The target is a membrane protein from an unclassified Rickettsia.

Target sequence: MKHYIWLTIISCLVINYCSTIYASDTNVDNRFDAKIAIVDVQSVLEHSAAIQSIRKTVEQIGKQIRQDLSKKDIELKKIDNLLMEKRNSVSESAFEQEVNAFNKKVNIAQKEIQDRKARLEQSHAEGIGKVQETIIKIINDLAEKHNLDLVIPNTQILFAKNTLNITQEVIAELNNQLKHVIIKYE

Starting minibinder sequence: MSRKEKRAERILKLGREALERAEKHGELSEILVRHFLDFAEKVLSKPDEVDDRTFNYFEFRFKVYLKQLR

The two are predicted to dock like this:
């Protein structure tokens, strides 16, 4: 009776300890049985209608900024030419005030152009980020659908069987869900 | 070299320095400083025909550019 009780206590402790060890060993074994896919992210972006839409919109806005620069150039040159004509017609003090006001106007206009370019660059980056977020969501959905444990970009791989490659499925789903991205610019 | 020729040369040197700073500052600043420098170069190409008020005008304009651009 006492001998069996002691053996029973040792068996319970061994079972609990072995359960912890087996869970750790089972986790090691599961690592090597993982179901894996690969994605060519560069190819996904290159074939994205949303990315092409963003590039077209950024190009159009960039052209508008260049046109506005040209208009400011013409307008400010006219003011400068009038200032050059007035240099002998007004007091030196009044002329200095007009020169300083003109240069301030040039600096304000220059800052406005720089700010518009910076906002366009920020909006471009935000639009690209939206597409990347959608790609990640699509990859997560495909991982659930196909019981994938890991998805690796092809740039991290020397070789994988083509049967592991889900790039075309990601492209198709991306273009089905997201055809264009609105660029917030102003 | 005459006094007016030396003064014209000094003013145009200020103008070229102002253009260098404007090129680093931005496109619109560069365009407008270059436009003004081209005008100054044309007028100061005949420095003996230039009065003191016109020399003062160009010198002042370039000095204001140099102050505002750095």
């Amino acid at each position: 009776m006492k001998h069996y009780i002691w053996l029973t206590i040792i068996s319970c402790l061994v079972i609990n300890y072995c359960s912890t060890i087996y869970a750790s060993d089972t986790n090691v074994d599961n690592r090597f049985d993982a179901k894996i896919a690969i994605v060519d992210v560069q190819s996904v972006l290159e074939h994205s209608a949303a990315i092409q839409s963003i590039r077209k919109t950024v190009e159009q806005i960039g052209k508008q900024i260049r046109q506005d620069l040209s208009k400011k150039d013409i307008e400010l040159k006219k003011i400068d030419n009038l200032l050059m004509e007035k240099r002998n017609s007004v007091s030196e003090s009044a002329f200095e005030q007009e020169v300083n006001a003109f240069n301030k106007k040039v600096n304000i206009a220059q800052k406005e152009i720089q700010d518009r370019k910076a906002r366009l660059e920020q909006s471009h980056a935000e639009g690209i980020g939206k597409v990347q977020e959608t790609i990640i969501k699509i990859i997560n959905d495909l991982a659930e659908k196909h019981n994938l444990d890991l998805v690796i970009p092809n740039t991290q791989i020397l070789f994988a069987k083509n049967t592991l490659n889900i790039t075309q499925e990601v492209i198709a789903e991306l273009n089905n869900q997201l055809k264009h991205v609105i660029i917030k610019y102003e | 070299m005459s006094r007016k020729e030396k003064r014209a040369e000094r003013i145009l040197k200020l103008g070229r320095e102002a253009l260098e700073r404007a090129e680093k500052h931005g496109e619109l600043s560069e365009i407008l400083v270059r436009h003004f420098l081209d005008f100054a170069e044309k007028v100061l190409s005949k420095p003996d025909e230039v009065d003191d008020r016109t020399f003062n005008y160009f010198e002042f304009r370039f000095k204001v550019y140099l102050k505002q651009l750095r």

All structures and mutation effects described here were computed, and none was measured in an experiment.

Trial 1 introduced F39H into helix 2 of the binder and was predicted to be neutral. Histidine lay against target M84 as phenylalanine had, and binder R53 gained a hydrogen bond to target N88. A more polar ring apparently served about as well here, and the starting design remained the running best.

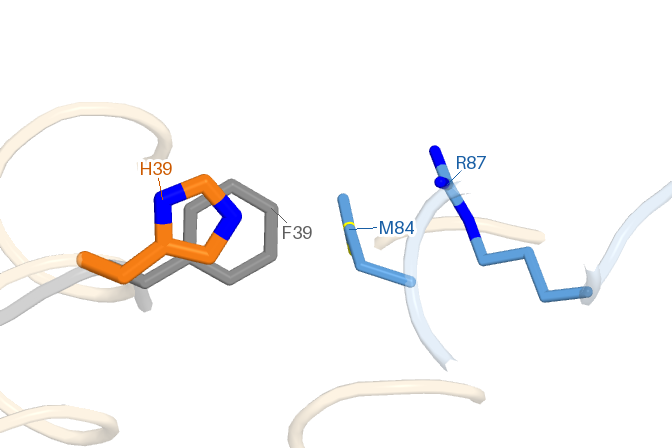
F39H is shown near target M84 and R87, with the old side chain in gray, the new one in orange and target residues in blue. In every panel, a dashed line is a polar contact in that particular model; a bond that most other predictions lack is treated as absent in the text.

Trial 2 combined H25M in helix 1, G26H in the following loop and Y57W in helix 3, and was far inferior by the score. Originally, the H25 backbone hydrogen-bonded to target Q114, G26 grazed target Q110 and Q114, and Y57 nestled against target M84, R87 and F95. The variant could not be placed reliably on the target. Replacing glycine may have strained the loop, or tryptophan may have been too bulky, but the effects could not be separated.

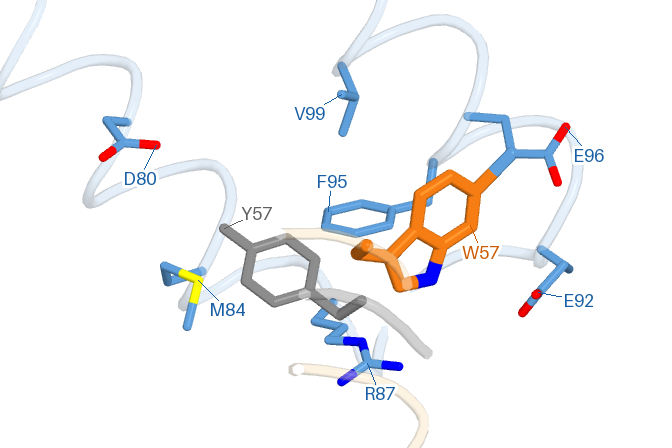
Y57W is shown among target residues including M84, R87 and F95.

In trial 3, E27I in helix 2 with R53A and R61S in helix 3 was predicted to be severely damaging. E27 had formed a salt bridge with target K117, R61 had formed one with target D80, and R53 had hydrogen-bonded to the target backbone at R87 and V90. No trustworthy complex emerged. None of the new side chains could supply those charges, which plausibly contributed to the loss.

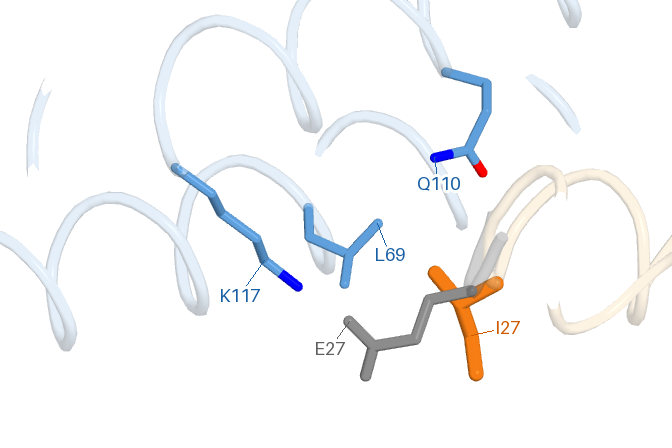
E27I is overlaid on the earlier design's pose beside target L69, Q110 and K117.

Trial 4, F60N in helix 3, was predicted to be deleterious. The phenylalanine ring had rested on target E96 and V99. Although the variant's placement was uncertain, a small polar amide would be expected to cover the valine and the glutamate's carbon chain less well than a broad ring.

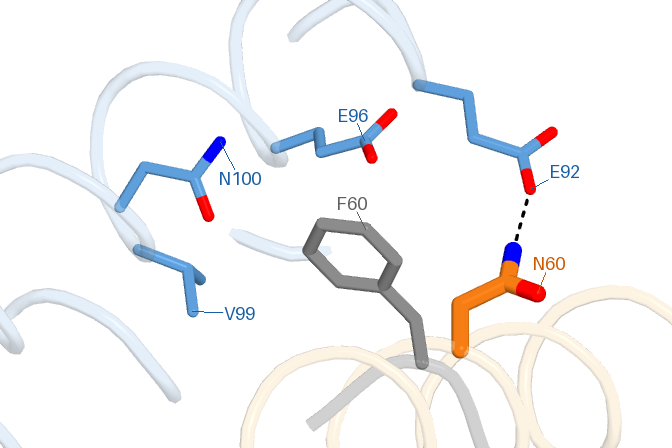
F60N is shown with target E92, E96, V99 and N100.

Trial 5 placed L28F in helix 2 and was inferior to the running best by the score. Leucine had fitted among target L69, D73, L76, A109 and Q110, with its backbone hydrogen-bonded to Q110. The variant had no dependable bound arrangement. A larger, rigid ring may be the wrong shape for this recess, even though it keeps the position hydrophobic.

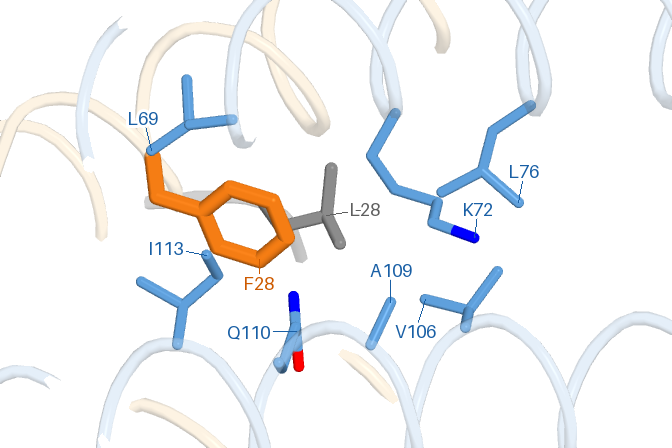
L28F is shown among target residues including L69, L76, A109 and Q110.

Trial 6 made S29A, I31F and E41K, all in helix 2, and the set was predicted to be damaging. S29 had hydrogen-bonded through its backbone to target Q110, I31 had only brushed target D73 and K77, and E41 had no consistent partner on the target. Alanine retains the backbone groups, and the variant's position was unresolved, so the contacts did not explain the result.

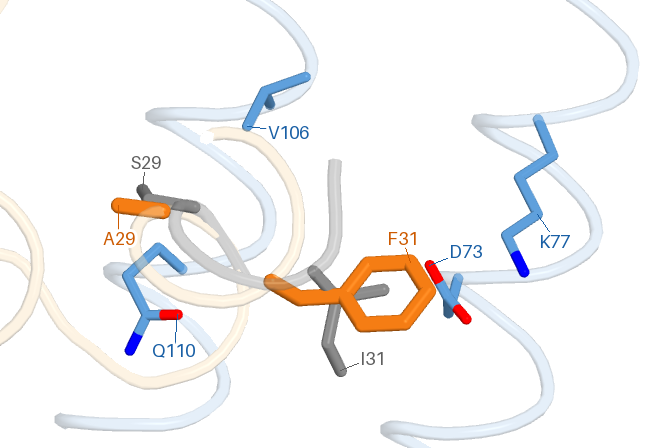
I31F and S29A are shown with target D73, K77, V106 and Q110.

In trial 7, L28Y was predicted to be deleterious. No reliable complex showed what replaced leucine's contacts around target L69, L76 and A109. Since both tyrosine and phenylalanine fared worse than leucine, the size and shape of the ring seemed a likelier cause than the hydroxyl group.

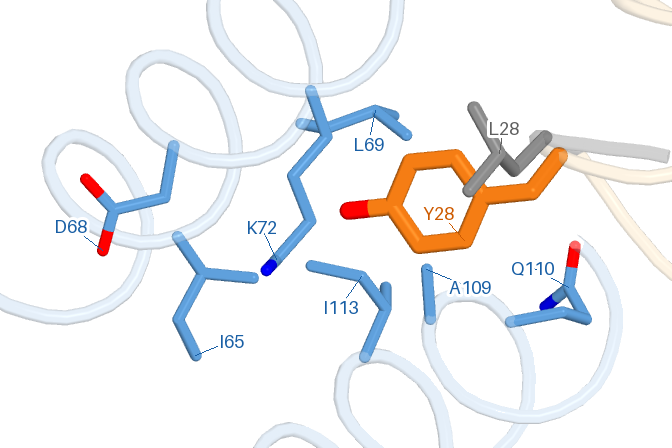
L28Y is superimposed on the earlier design's pose near target L69, K72, A109 and Q110.

Trial 8 tested Y57R, which was inferior by the score. The tyrosine's contacts with target M84, R87 and F95 gave way to an uncertain placement. Arginine lacks an aromatic ring to set against methionine and phenylalanine, and its positive charge might also have been repelled by target R87.

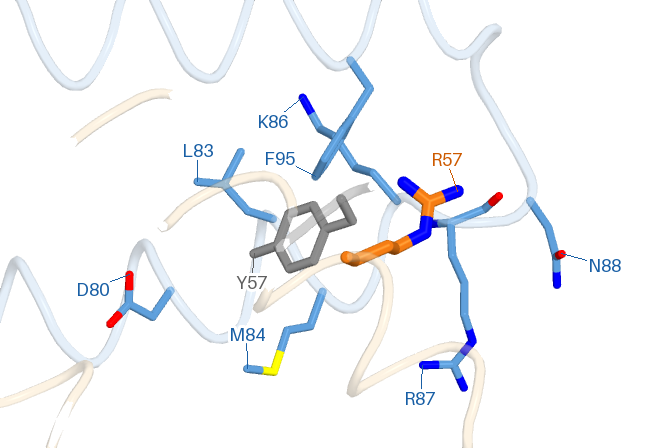
Y57R is shown among target residues including L83, M84, R87 and F95.

Trial 9 joined L28F with L32V and R53H, a combination predicted to be damaging. In helix 2, L32 had touched target L76, K77 and V106, while R53 in helix 3 had reached the target backbone near N88. Shorter side chains might fall short of those partners, but the modelled complex was too doubtful to tell. L28F had already been unfavorable alone, so neither companion could be blamed individually.

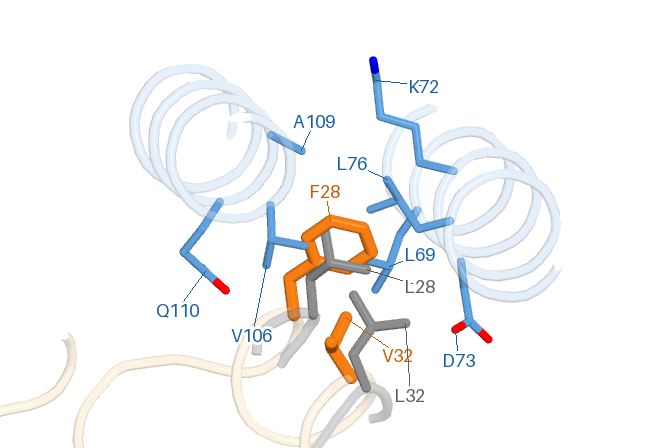
L28F and L32V are shown with target residues including L69, L76, V106 and Q110.

Trial 10 introduced I31H into helix 2 and was far superior by the score. Where isoleucine had only skimmed target D73 and K77, histidine settled against D73. A polar ring able to donate hydrogen bonds probably suited this charged patch better than a hydrocarbon did, although the modelled contact was simple packing. I31H was carried forward in the new running best.

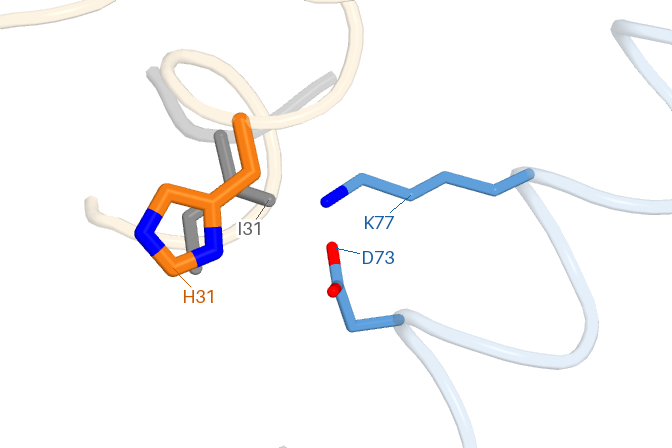
I31H is shown beside target D73 and K77.

Trial 11 added A22G in helix 1, F36L in helix 2 and Q68M in helix 3, and was predicted to be strongly deleterious. A22 had made no lasting contact with the target, F36 had leaned on target M84, and Q68 had touched target N103 and hydrogen-bonded to N107. The variant found no convincing position. Glycine may have destabilized its helix, and methionine could not reproduce the amide's hydrogen bond, but this trial isolated neither effect.

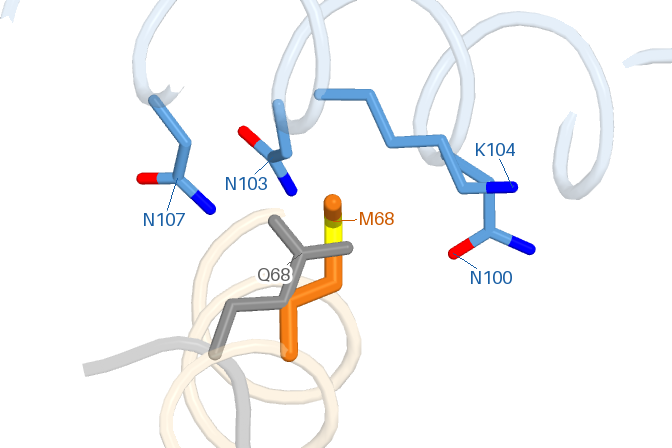
Q68M is shown with target N100, N103, K104 and N107.

Trial 12 made Q68M alone, and it was inferior to the running best by the score. Methionine stayed against target N103, but the hydrogen bond to target N107 disappeared, and binder V64 lost its contact with N103. An amide thus seemed the better match for this asparagine-rich stretch. The decline was smaller than in trial 11, suggesting that the other mutations there had added to the cost.

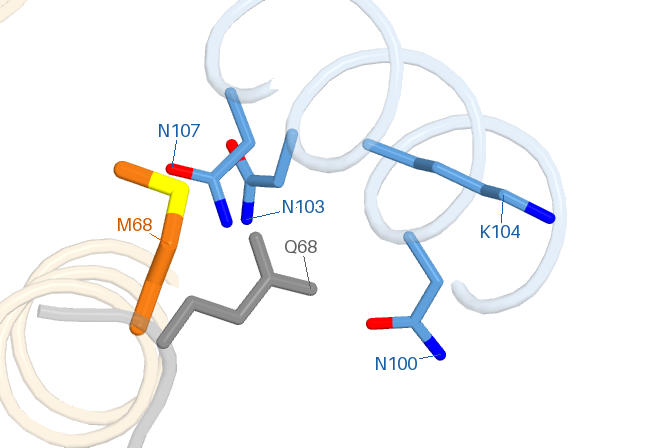
Q68M is shown near target N103 and N107, with N100 and K104 also drawn.

In trial 13, E27N, L32A and R53Y together were predicted to be highly damaging. In the running best, E27 lay against target L69, L32 met target L76, K77 and V106, and R53 touched target N88 and hydrogen-bonded to the V90 backbone. The new contacts could not be established. Trimming L32 to alanine may have left hydrophobic surface uncovered, though either of the other mutations could also have mattered.

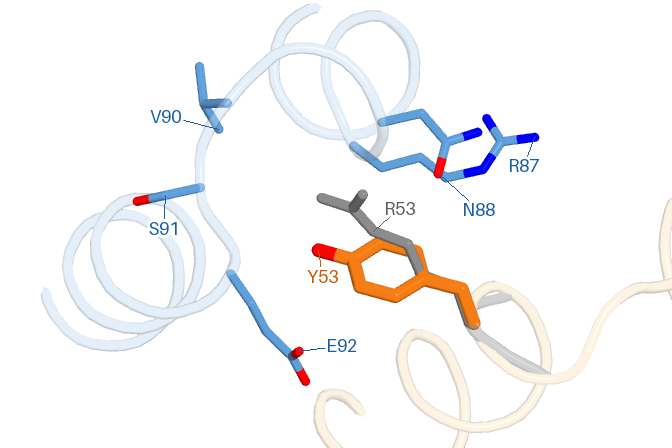
R53Y is laid onto the earlier design's pose near target R87, N88 and V90.

Trial 14 combined F36L, F60Y and, at the binder's C-terminus, R70Q, and was predicted to be beneficial. Y60 kept the ring's contacts with target E96 and V99 and added a hydrogen bond to target N100. L36 gave up the contact with target M84 and only grazed D80, while position 70 had no stable target partner before or after. Elsewhere, binder Y57 gained a contact with target L83 and a hydrogen bond to the M84 backbone, and binder R53 came close to the like charge of target R87.

Adding a hydroxyl while preserving the ring at position 60 was a plausible source of the gain, but so were the new contacts of Y57, and no variant separated the mutations. All three joined I31H in the running best.

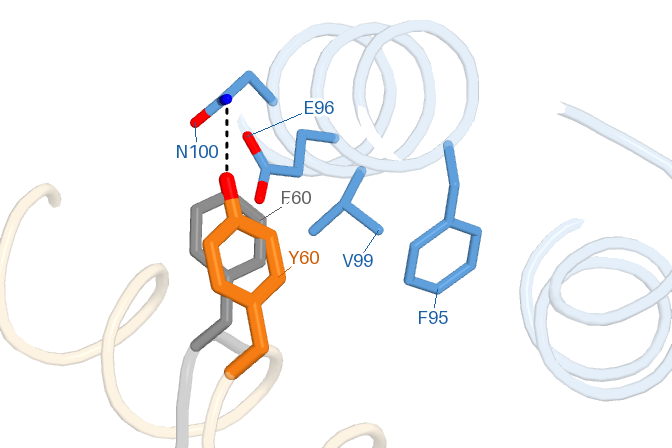
F60Y is shown with target F95, E96, V99 and N100.

Trial 15, R61T, was far inferior by the score. Arginine had paired with target D80 in a salt bridge while lying against target V99, and the threonine variant could not be positioned with any certainty. Short and uncharged, threonine probably could fill neither role. This result also suggested that R61S had contributed to the loss in trial 3.

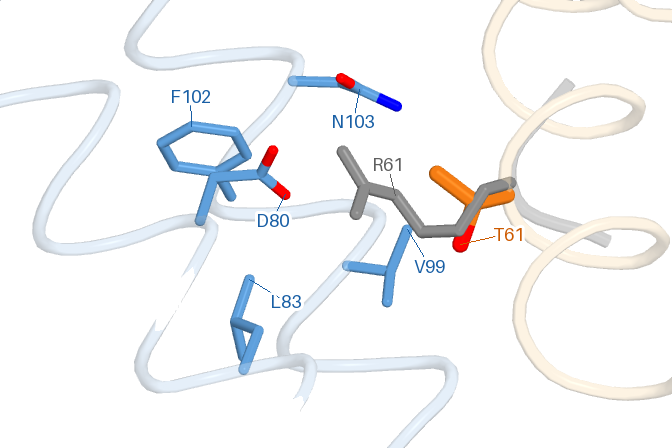
R61T is shown among target D80, L83, V99, F102 and N103.

In trial 16, R53Q was predicted to be tolerated, with essentially no change. Arginine had hydrogen-bonded to target N88 and the R87 backbone, whereas glutamine scarcely reached either residue. However, the close approach of positive charges was removed, and binder H31 gained a hydrogen bond to target D73. These effects may have cancelled out, and the running best kept R53.

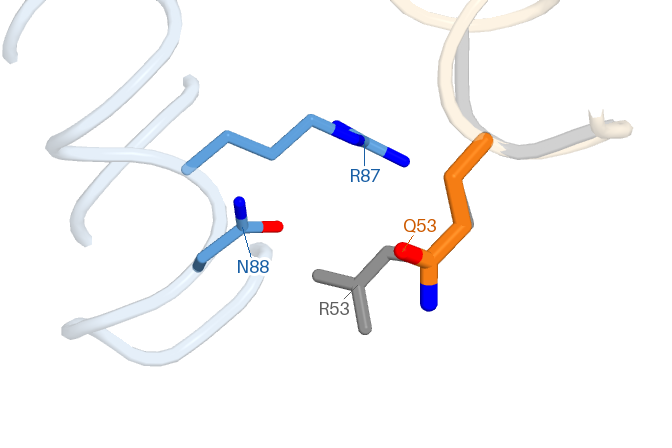
R53Q is shown beside target R87 and N88.

Trial 17 placed T54Q in helix 3 and was predicted to be neutral. Glutamine preserved threonine's contact with target M84 but lost its hydrogen bond to target R87, which suggested that this bond contributed little. The mutation was not carried forward.

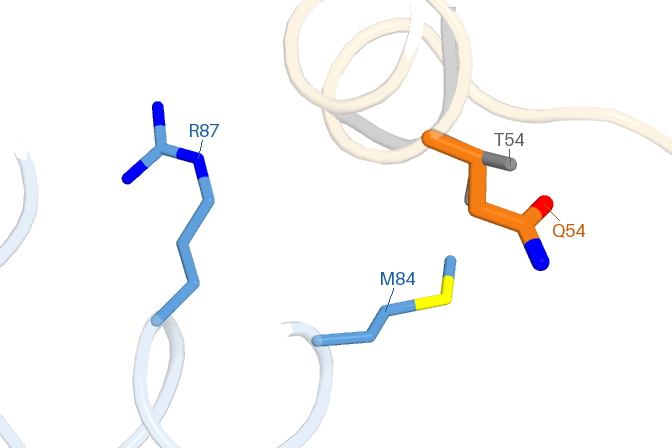
T54Q is shown with target M84 and R87.

The overall best was the design from trial 14, carrying I31H, F36L, F60Y and R70Q. It was far superior to the starting design by the score, and its interface was predicted with confidence.

Final sequence: MSRKEKRAERILKLGREALERAEKHGELSEHLVRHLLDFAEKVLSKPDEVDDRTFNYFEYRFKVYLKQLQ

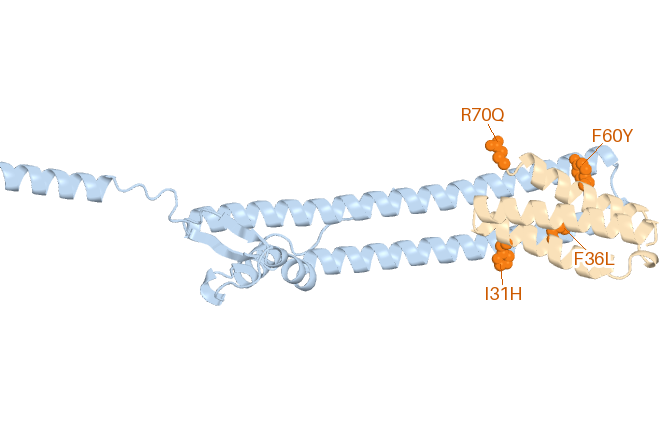
The whole final complex is shown with the target in pale blue, the binder in pale orange and the side chains that differ from the start as orange spheres.

Against this helical target surface, the predictions favored well-fitted hydrophobic side chains flanked by polar ones. Binder helix 2 did best with leucine at position 28, near target L76 and A109, and histidine at 31, against target D73. Binder L32 met target L76 and V106, and binder E27 paired with target K117, although both were changed only in combinations. Binder H35 hydrogen-bonded to target N81, and the backbone around the start of helix 2 held target Q110 and Q114.

On helix 3, the predictions favored tyrosine at 57 against target M84 and F95, an aromatic ring at 60 over target V99, and arginine at 61 opposite target D80. Glutamine was preferred to methionine at 68 beside target N103, even though its hydrogen bond to N107 was absent from the final model. Binder positions 39, 53 and 54 each accepted a polar replacement without gain. The changes to avoid, by these predictions, were aromatic bulk at 28, loss of the ring at 57 or 60, and a short, uncharged side chain at 61.